The target is molt-inhibiting hormone from Procambarus clarkii.

Target sequence: RYVFEECPGVMGNRAVHGKVTRVCEDCYNVFRDTDVLAGCRKGCFSSEMFKLCLLAMERVEEFPDFKRWIGILNA

Starting antibody Fv, numbered sequentially along each chain: VH: QVQLVQSGAEVKKPGASVKVSCKASGYTLSSYVLNWVRQAPGQGLEWMGWIFSGLGLTDYAQKVQGRVTMTADTSTSTAYMDLRSLRSDDTAVYYCARASNDTGSQALDVWGQGTTVTVSS VL: DIVMTQTPLSLSVTPGQPASISCKSSQSIDNDKLWDSVYWYLQKPGQPPQLLIYEISKRASGVPDRFSGSGSGTDFTLKISRVEAEDVGIYYCMQDTQSPYTFGQGTKVEIK

Backbone model:
């Protein structure tokens, strides 16, 4: 499935998409669970798993920025 | 069908502990955040905390921090809420409730039937 | 803590008439409906709470369209366009913007 089909706001926002993608990859590298990776990416990164990944990696203070960026990607 | 079934009513004395169980069926317990909410007699709802066993995460309301432990056993699909050093104001109905996986938020879409815990001397 | 204040605390409604419940938060709630939002629950007599509205305005599965939610900032409203006998119970708003998650004190809806 192509990234355009999952993230309607990705055109012109590739740097933002890269940042959120790396969060999910980092989460996967810690937990080594493909269901975590899939959940993290679900709904163009709009799932609770994305927030939980940040929390588990002790990066929850970054979530306000990611929330805004994910909002742009879902627009 | 998705269901949460809780353990039966408990009567305890002040200073004791209670462990309420919440058995999940129809979904994978470790894939959803599970919340615990209590309701004192004639009172409103009070959030106690949540557990996400898939990543080993918990968050507890500060009012009960230090007295509560939330755990899950994925092999039996059962979550537990252990409340220690009980006081009379812990008398309440305790609910487990599942947060939806389809939003980025804590929509509590499935609730257990509730467990009455009575703390009296 | 974010305090959620409901008004009225009690509401007696003639069957078929509209009802409106206000929920006011002590802090502005982010209008991003993806993670942090306001919810409405109904607790019918003798039952656990049930989800009515999530993300301010979205109806949960099986909830009749006579229920609607709205709001932004600090002001949120639940409306029932025509109250029916099965709508009797206590309505709670809730926020999950910050821990601890907090509920309003409840609005008891009765049929007169």
């Amino acid at each position: 499935r192509y990234v355009f089909e999952e993230c309607p706001g990705v055109m012109g926002n590739r740097a933002v998409h890269g940042k959120v993608t790396r969060v999910c990859e980092d989460c996967y590298n810690v937990f080594r669970d493909t269901d975590v990776l899939a959940g993290c990416r679900k709904g163009c990164f709009s799932s609770e798993m994305f927030k939980l990944c940040l929390l588990a990696m002790e990066r929850v203070e970054e979530f306000p920025d990611f929330k805004r960026w994910i909002g742009i990607l879902n627009a | 069908q998705v269901q949460l079934v809780q353990s039966g009513a408990e009567v305890k004395k002040p200073g004791a502990s209670v462990k309420v169980s919440c058995k999940a069926s129809g979904y994978t317990l470790s894939s959803y955040v599970l919340n615990w909410v209590r309701q004192a007699p004639g009172q409103g709802l009070e959030w106690m905390g949540w557990i996400f066993s898939g990543l080993g995460l918990t968050d507890y309301a500060q009012k009960v921090q230090g007295r509560v432990t939330m755990t899950a056993d994925t092999s039996t699909s059962t979550a537990y809420m252990d409340l220690r050093s009980l006081r009379s104001d812990d008398t309440a109905v305790y609910y487990c409730a599942r947060a939806s996986n389809d939003t980025g938020s804590q929509a509590l879409d499935v609730w257990g039937q509730g467990t009455t815990v009575t703390v009296s001397s | 803590d974010i305090v959620m204040t409901q008004t009225p605390l009690s509401l007696s409604v003639t069957p078929g008439q509209p009802a409106s419940i206000s929920c006011k938060s002590s802090q502005s709630i982010d209008n991003d409906k993806l993670w942090d939002s306001v919810y409405w629950y109904l607790q019918k007599p003798g039952q656990p709470p049930q989800l009515l509205i999530y993300e301010i305005s979205k109806r949960a599965s099986g909830v009749p369209d006579r229920f609607s939610g709205s709001g932004s900032g600090t002001d949120f409203t639940l409306k029932i366009s025509r109250v029916e006998a099965e709508d009797v119970g206590i309505y709670y708003c809730m926020q999950d913007t910050q821990s601890p998650y907090t509920f309003g004190q409840g609005t008891k809806v009765e049929i007169k």

Every structure, gain, loss and neutral effect described here is computed rather than measured.

The first mutant carries heavy-chain Q106H, in CDR-H3, where glutamine hydrogen-bonds to target Glu48. The mutation is predicted to be harmless, and the starting design remains the parent sequence. Histidine makes the same hydrogen bond, which suggests that either donor can satisfy the carboxylate.

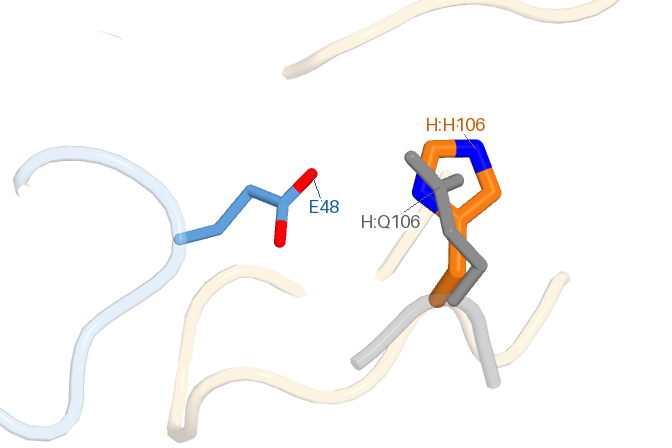
Heavy-chain Q106H beside target Glu48, with the old side chain gray, the new one orange and the target blue. In every panel, a dashed line is a polar contact in that particular model; the text goes by what most predictions agree on, which may be fewer bonds.

Heavy-chain V33M/F52R is combined with light-chain D36Q. In the parent sequence, Val33 touches target Leu52, Phe52 lies against target Met49 and Leu52, and Asp36 forms a salt bridge with target Lys67. The combination is predicted to be harmful and is discarded. No reliable binding pose emerges. Placing a charge against nonpolar residues or removing the salt bridge could be costly, but the effects cannot be separated.

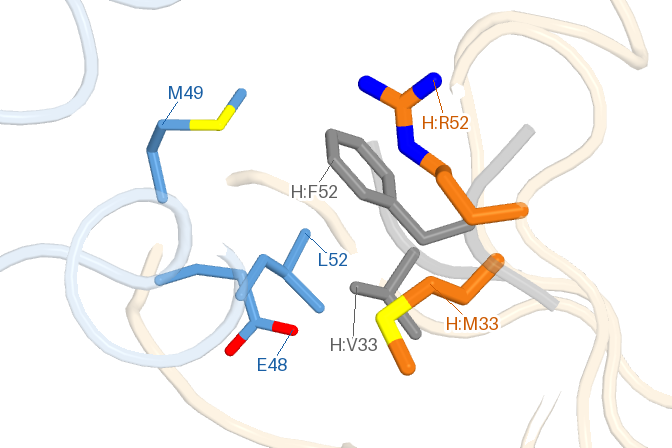
Heavy-chain V33M/F52R with target Glu48, Met49 and Leu52.

Heavy-chain G54K/T103G replaces a CDR-H2 glycine that has no stable target contact and a CDR-H3 threonine that grazes target Ser46, Ser47 and Glu48. The modelled interface improves, and this mutant becomes the parent sequence. Lys54 forms a salt bridge with target Asp33 and rests against target Val36, while Gly103 makes no lasting contact. Lysine's charged tip and hydrocarbon stem plausibly suit this mixed patch, although neither mutation is tested alone.

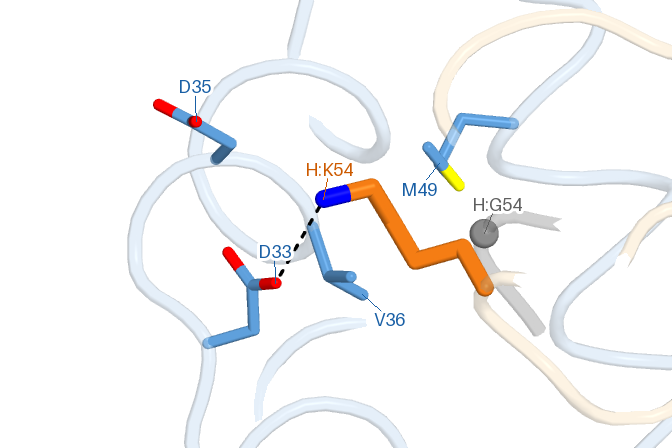
Heavy-chain G54K with target Asp33, Asp35, Val36 and Met49.

In heavy-chain L55Y/D102H/Q106R, the outgoing leucine nestles among target Phe31, Val36, Leu52 and Ala56, the aspartate brushes target Lys42, and the glutamine hydrogen-bonds to target Glu48. This mutant is predicted to be severely damaging and is dropped. It cannot be placed on the target with confidence. Tyrosine may be too bulky for the leucine's site, but either accompanying mutation could also be responsible.

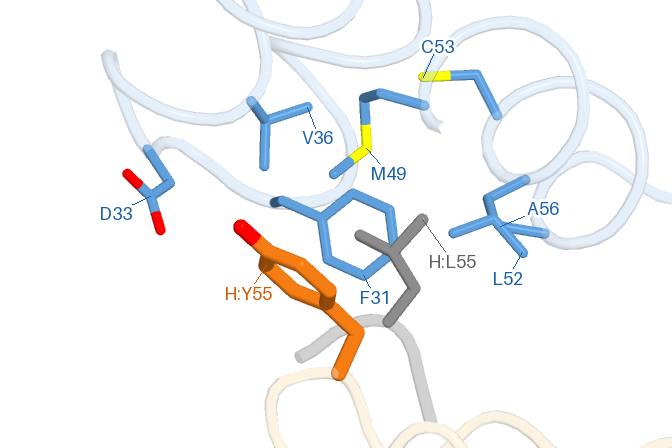
Heavy-chain L55Y amid target residues including Phe31, Val36, Leu52 and Ala56.

The next mutant joins heavy-chain G103T/G104P to light-chain D96T. Gly103 has no regular partner, Gly104 skims target Ser46 and Glu48, and Asp96 just reaches target Lys51. Together the mutations are predicted to stabilize the complex, and all enter the parent sequence. Pro104 sits against target Ser46 and Ser47, the restored Thr103 grazes target Glu48, and Thr96 has no stable contact. Light-chain Trp35 also gains packing against both serines. Proline may stiffen the loop usefully, though its own contribution is not isolated.

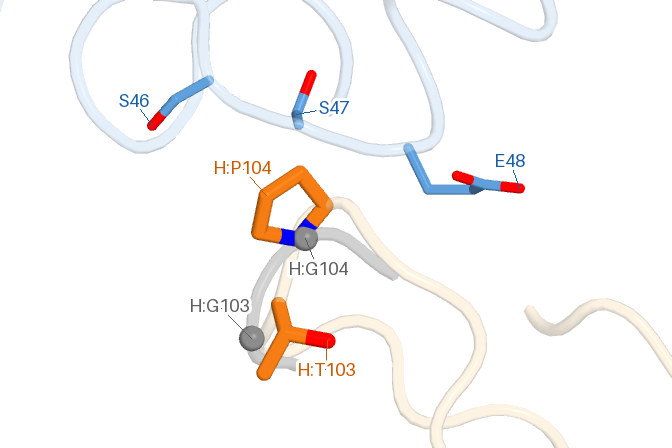
Heavy-chain G103T/G104P with target Ser46, Ser47 and Glu48.

Heavy-chain P104R exchanges that proline, which touches target Ser46 and Ser47, for a long, charged side chain. The mutation is predicted to be tolerated but is not retained. Arginine still contacts Ser46. Light-chain Leu34 gains contact with target Ile70 and Asn74, while heavy-chain Asp102 loses its salt bridge to target Lys42, so gains and losses may cancel.

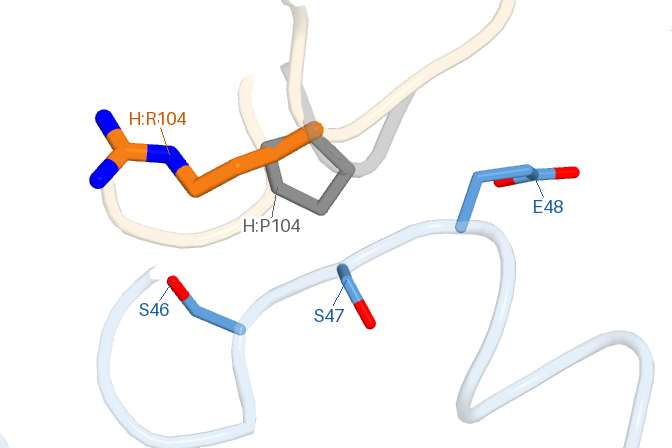
Heavy-chain P104R with target Ser46, Ser47 and Glu48.

Heavy-chain Q106N shortens the side chain that hydrogen-bonds to target Glu48. The modelled interface is about as good as before, and the parent sequence stands. Asparagine preserves the bond, as histidine did, suggesting that a donor group matters more here than its exact reach.

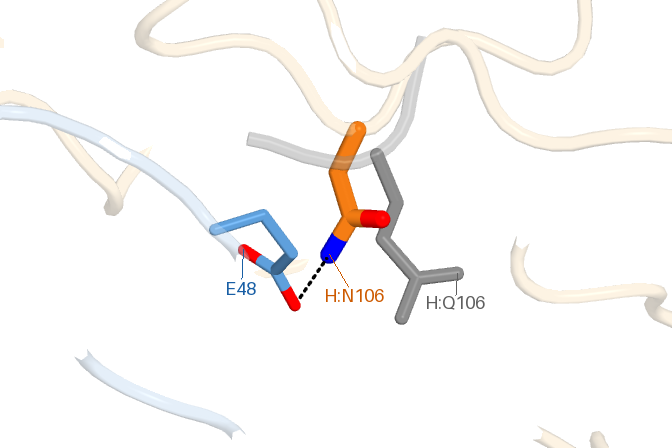
Heavy-chain Q106N with target Glu48.

Heavy-chain N101D alters a CDR-H3 residue linked to target Lys42 by a backbone hydrogen bond. The predicted effect is neutral, so asparagine stays. Aspartate keeps the bond but forms no salt bridge with the lysine, and neighboring heavy-chain Asp102 loses its own. The added charge apparently brings no net benefit.

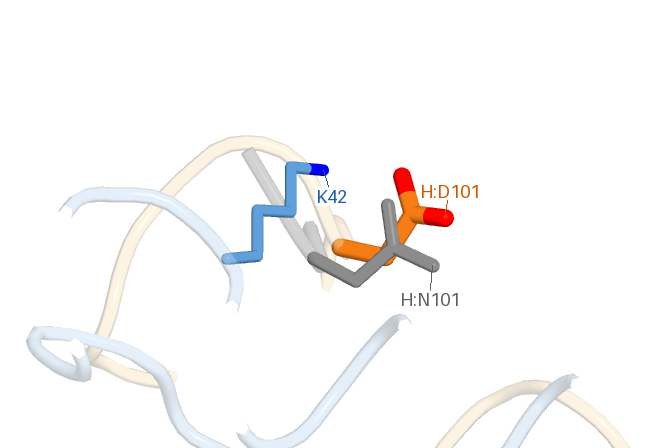
Heavy-chain N101D with target Lys42.

Heavy-chain N101Q lengthens the same asparagine, with its backbone bond to target Lys42. This mutation is predicted to be harmless, and the parent sequence is unchanged. The bond again survives, probably because a main-chain interaction is indifferent to modest side-chain differences.

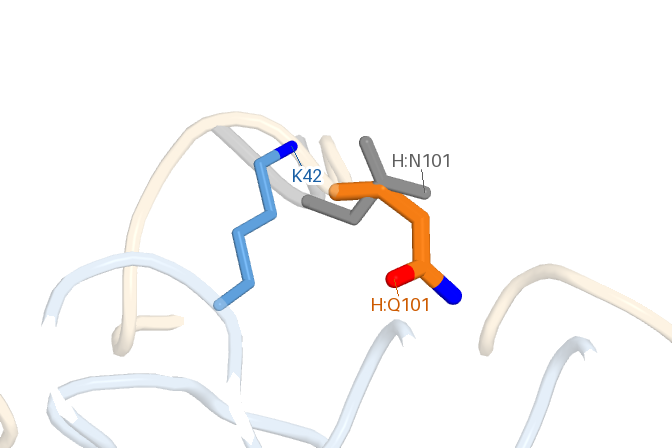
Heavy-chain N101Q with target Lys42.

Heavy-chain N101P puts a cyclic residue in place of the asparagine bonded to target Lys42. It is predicted to be slightly helpful and is carried forward. Pro101 has new partners, making backbone-to-backbone hydrogen bonds with target Glu48 and Met49 and lying against Met49. The backbone of heavy-chain Thr103 also bonds to that of Glu48. The ring probably holds the loop in a shape that lets the main chains meet.

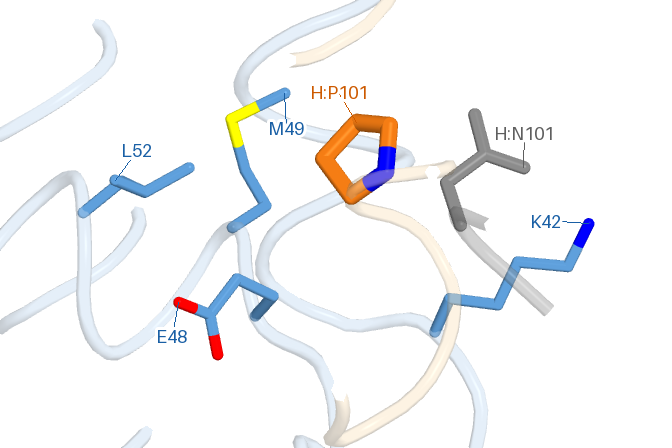
Heavy-chain N101P with target Lys42, Glu48, Met49 and Leu52.

Heavy-chain T103D changes the threonine now bonded to the backbone of target Glu48. The mutation is predicted to be advantageous and joins the parent sequence. Aspartate keeps the same backbone bond, while heavy-chain Asp102 loses its salt bridge with target Lys42. These contacts do not explain the gain.

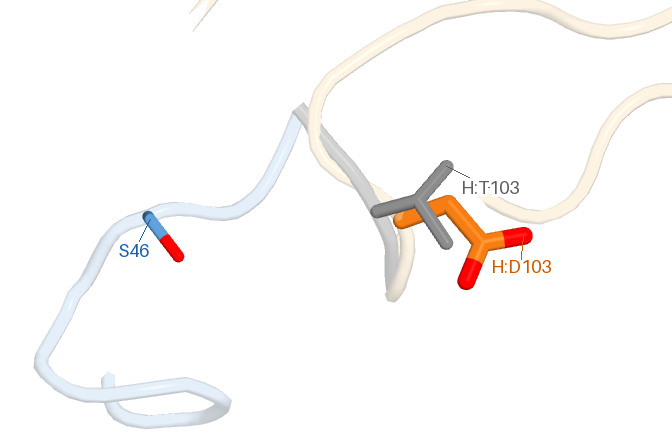
Heavy-chain T103D with target Ser46.

Heavy-chain P101L removes the proline that bonds to the backbone of target Glu48 and Met49. The modelled interface deteriorates sharply, so proline is kept. Leucine touches target Leu52 but makes neither backbone bond. The whole pose shifts, separating heavy-chain Phe52 from target Met49 and undoing the packing of heavy-chain Lys54 against target Asp33 and Val36. Hydrophobic bulk seems a poor substitute for proline's control of loop shape.

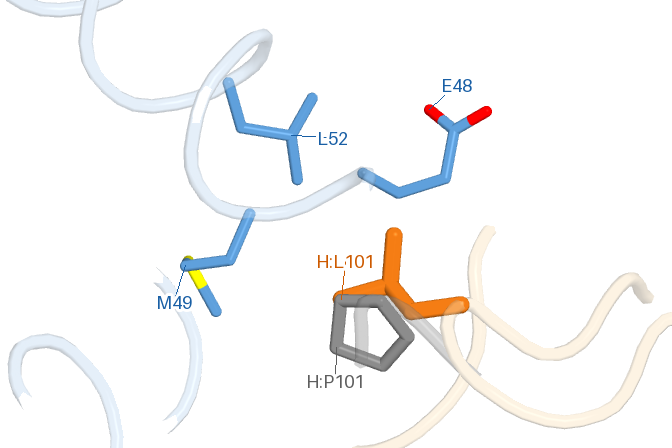
Heavy-chain P101L with target Glu48, Met49 and Leu52.

Heavy-chain F52Y/P104Y replaces the phenylalanine on target Met49 and Leu52 and the proline on target Ser46. The pair is predicted to destabilize the complex and is set aside. Both tyrosines keep their predecessors' partners, although heavy-chain Leu55 loses contact with target Val36. A hydroxyl at position 52 may be unwelcome on this nonpolar surface, but the contacts do not establish which mutation is responsible.

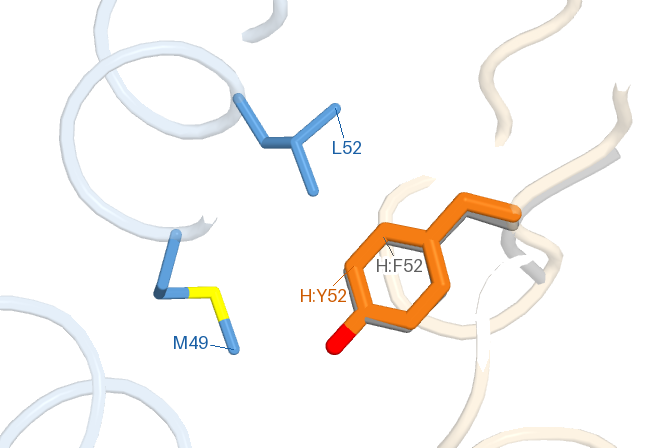
Heavy-chain F52Y with target Met49 and Leu52.

Heavy-chain P104Q is paired with light-chain L34N. Both original residues touch target Ser46, and the leucine also reaches target Asn74. The mutant is predicted to be tolerated, without displacing the parent sequence. Gln104 only skims target Ser46, Ser47 and Glu48, and Asn34 retains just the Asn74 contact. A new salt bridge between heavy-chain Lys54 and target Asp35 may offset the lost packing.

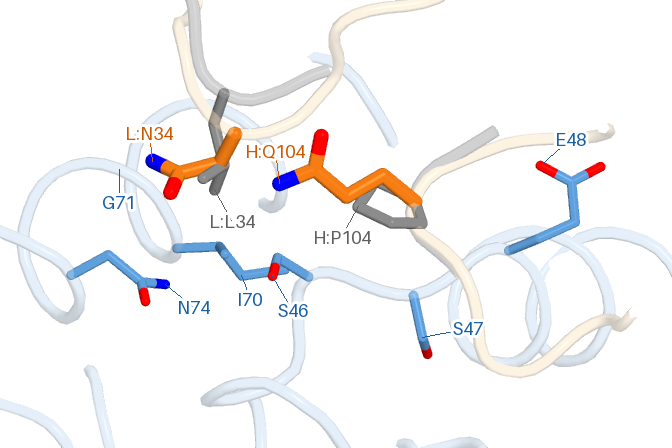
Heavy-chain P104Q and light-chain L34N with target Ser46, Ser47, Glu48, Ile70, Gly71 and Asn74.

Heavy-chain S100Y enlarges a serine in marginal contact with target Glu48. The modelled interface neither improves nor deteriorates appreciably, and serine remains. Tyrosine finds no stable partner. Nearby, heavy-chain Pro101 gains packing against target Glu48 and Leu52 while heavy-chain Asp103 loses its backbone bond, apparently an even exchange.

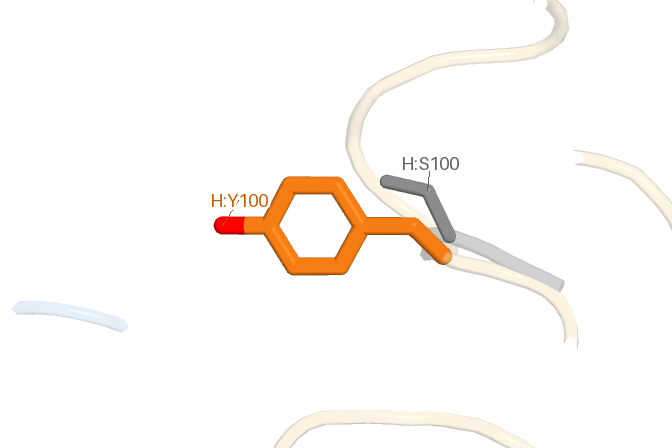
Heavy-chain S100Y, with no target residue near enough to draw.

Light-chain D32L changes a CDR-L1 aspartate that has no persistent target contact in the parent sequence. It is predicted to be harmless and is not adopted. Leucine likewise fails to engage the target, which probably explains why removing the charge matters so little.

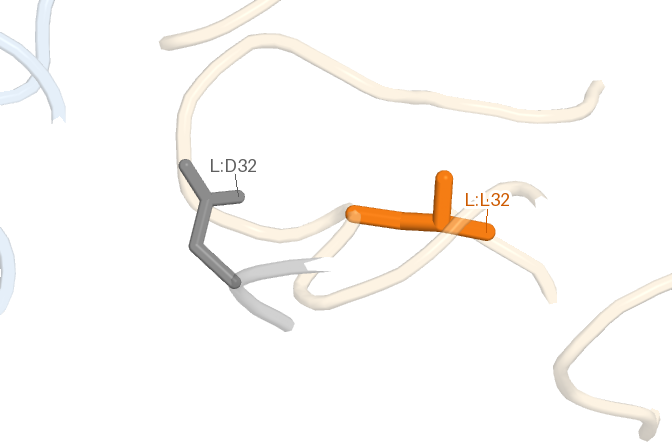
Light-chain D32L, with the old binder overlaid on the new pose and no target residue near enough to draw.

Heavy-chain D102Q comes with light-chain T97Y. Asp102 rests against target Lys42, whereas Thr97 has no regular partner. The predicted result is neutral, leaving the parent sequence in place. Gln102 both touches and hydrogen-bonds to Lys42, and Tyr97 brushes target Lys51 and Lys67. A neutral amide thus appears able to stand in for the acid at position 102.

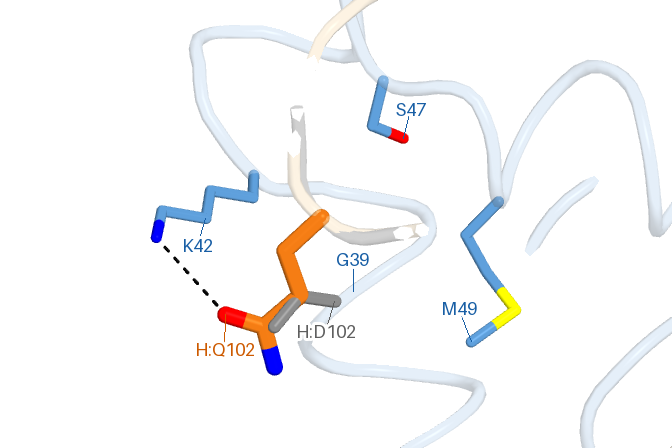
Heavy-chain D102Q with target Gly39, Lys42, Ser47 and Met49.

Heavy-chain L57W replaces a CDR-H2 leucine lying against target Leu52, Leu55 and Ala56. The mutation is predicted to be very harmful and is rejected. Tryptophan contacts target Phe31, Leu52, Cys53 and Ala56, but heavy-chain Phe52 and Leu55 both lose target Leu52, and the latter also loses target Val36. The large ring probably crowds its neighbors off a surface they already fit.

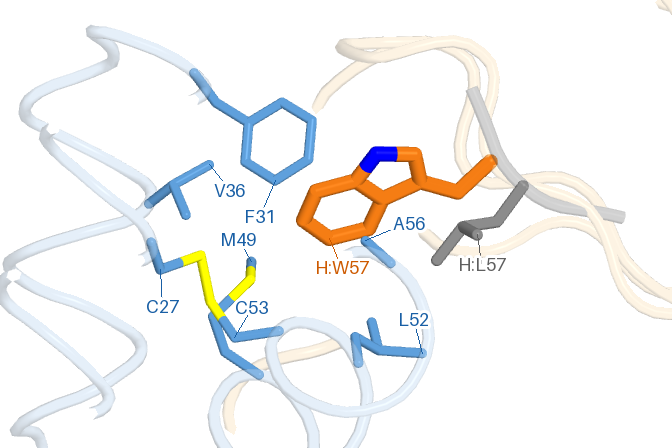
Heavy-chain L57W amid target residues including Phe31, Val36, Leu52, Cys53 and Ala56.

Heavy-chain P101L is now combined with light-chain T97V. The proline bonds to the backbone of target Glu48 and Met49, while the threonine has no lasting contact. This mutant is predicted to be damaging and is not kept. Leu101 touches target Glu48 and Val97 grazes target Lys51, but the backbone bonds from heavy-chain positions 101 and 103 disappear. New polar contacts, including a salt bridge from heavy-chain Asp102 to target Lys42, seem insufficient to compensate, in keeping with the result for P101L alone.

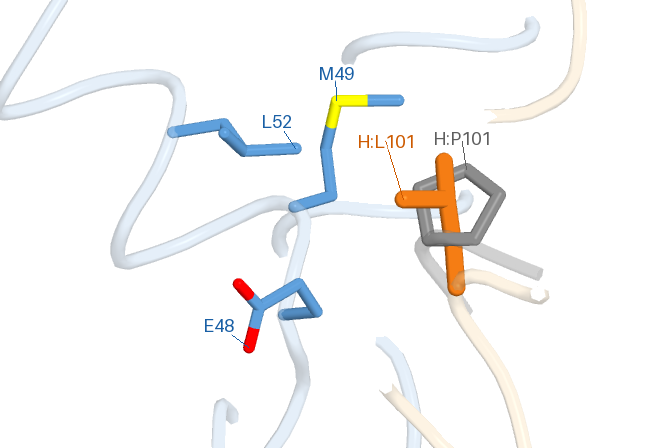
Heavy-chain P101L with target Glu48, Met49 and Leu52.

The best design overall carries heavy-chain G54K/N101P/T103D/G104P and light-chain D96T. Its interface is modelled with confidence and is predicted to be far better than that of the starting design.

Final sequence: VH: QVQLVQSGAEVKKPGASVKVSCKASGYTLSSYVLNWVRQAPGQGLEWMGWIFSKLGLTDYAQKVQGRVTMTADTSTSTAYMDLRSLRSDDTAVYYCARASPDDPSQALDVWGQGTTVTVSS VL: DIVMTQTPLSLSVTPGQPASISCKSSQSIDNDKLWDSVYWYLQKPGQPPQLLIYEISKRASGVPDRFSGSGSGTDFTLKISRVEAEDVGIYYCMQTTQSPYTFGQGTKVEIK

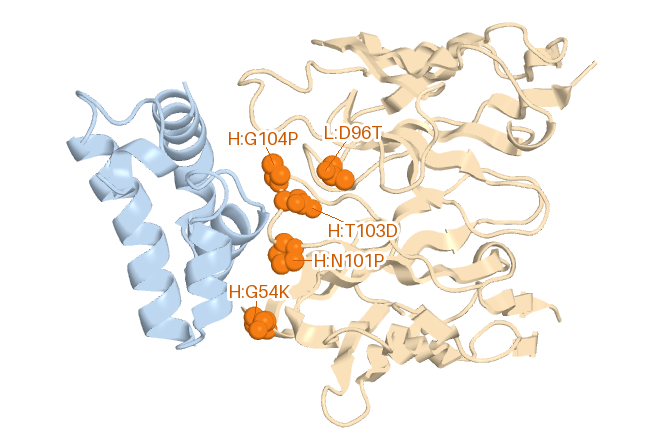
The final complex, with the target pale blue, the binder pale orange and side chains that differ from the start as orange spheres.

The predictions favor a binder that covers the nonpolar surface around target Met49, Leu52 and Ala56 with closely fitted hydrophobic residues: aromatic heavy-chain Trp50 and Phe52, and leucines at heavy-chain positions 55 and 57. At the edge of this patch, heavy-chain Lys54 supplies a positive charge for target Asp33. In CDR-H3 they favor Pro101 and Asp103, whose backbones pair with the target's main chain at Glu48 and Met49, while a modestly sized hydrogen-bond donor at position 106 meets the Glu48 side chain. Light-chain Trp35, though never varied, lays a broad aromatic surface against target Ser46, Ser47, Phe63, Lys67 and Ile70.

Heavy-chain positions 100, 102 and 104 and light-chain positions 32, 34 and 97 each accept at least one alternative with little predicted effect. The predictions argue against leucine in place of heavy-chain Pro101 and against a residue as large as tryptophan at heavy-chain position 57. Less certainly, because they appear only in combined mutants, larger or more polar residues at heavy-chain positions 52 and 55 are also disfavored.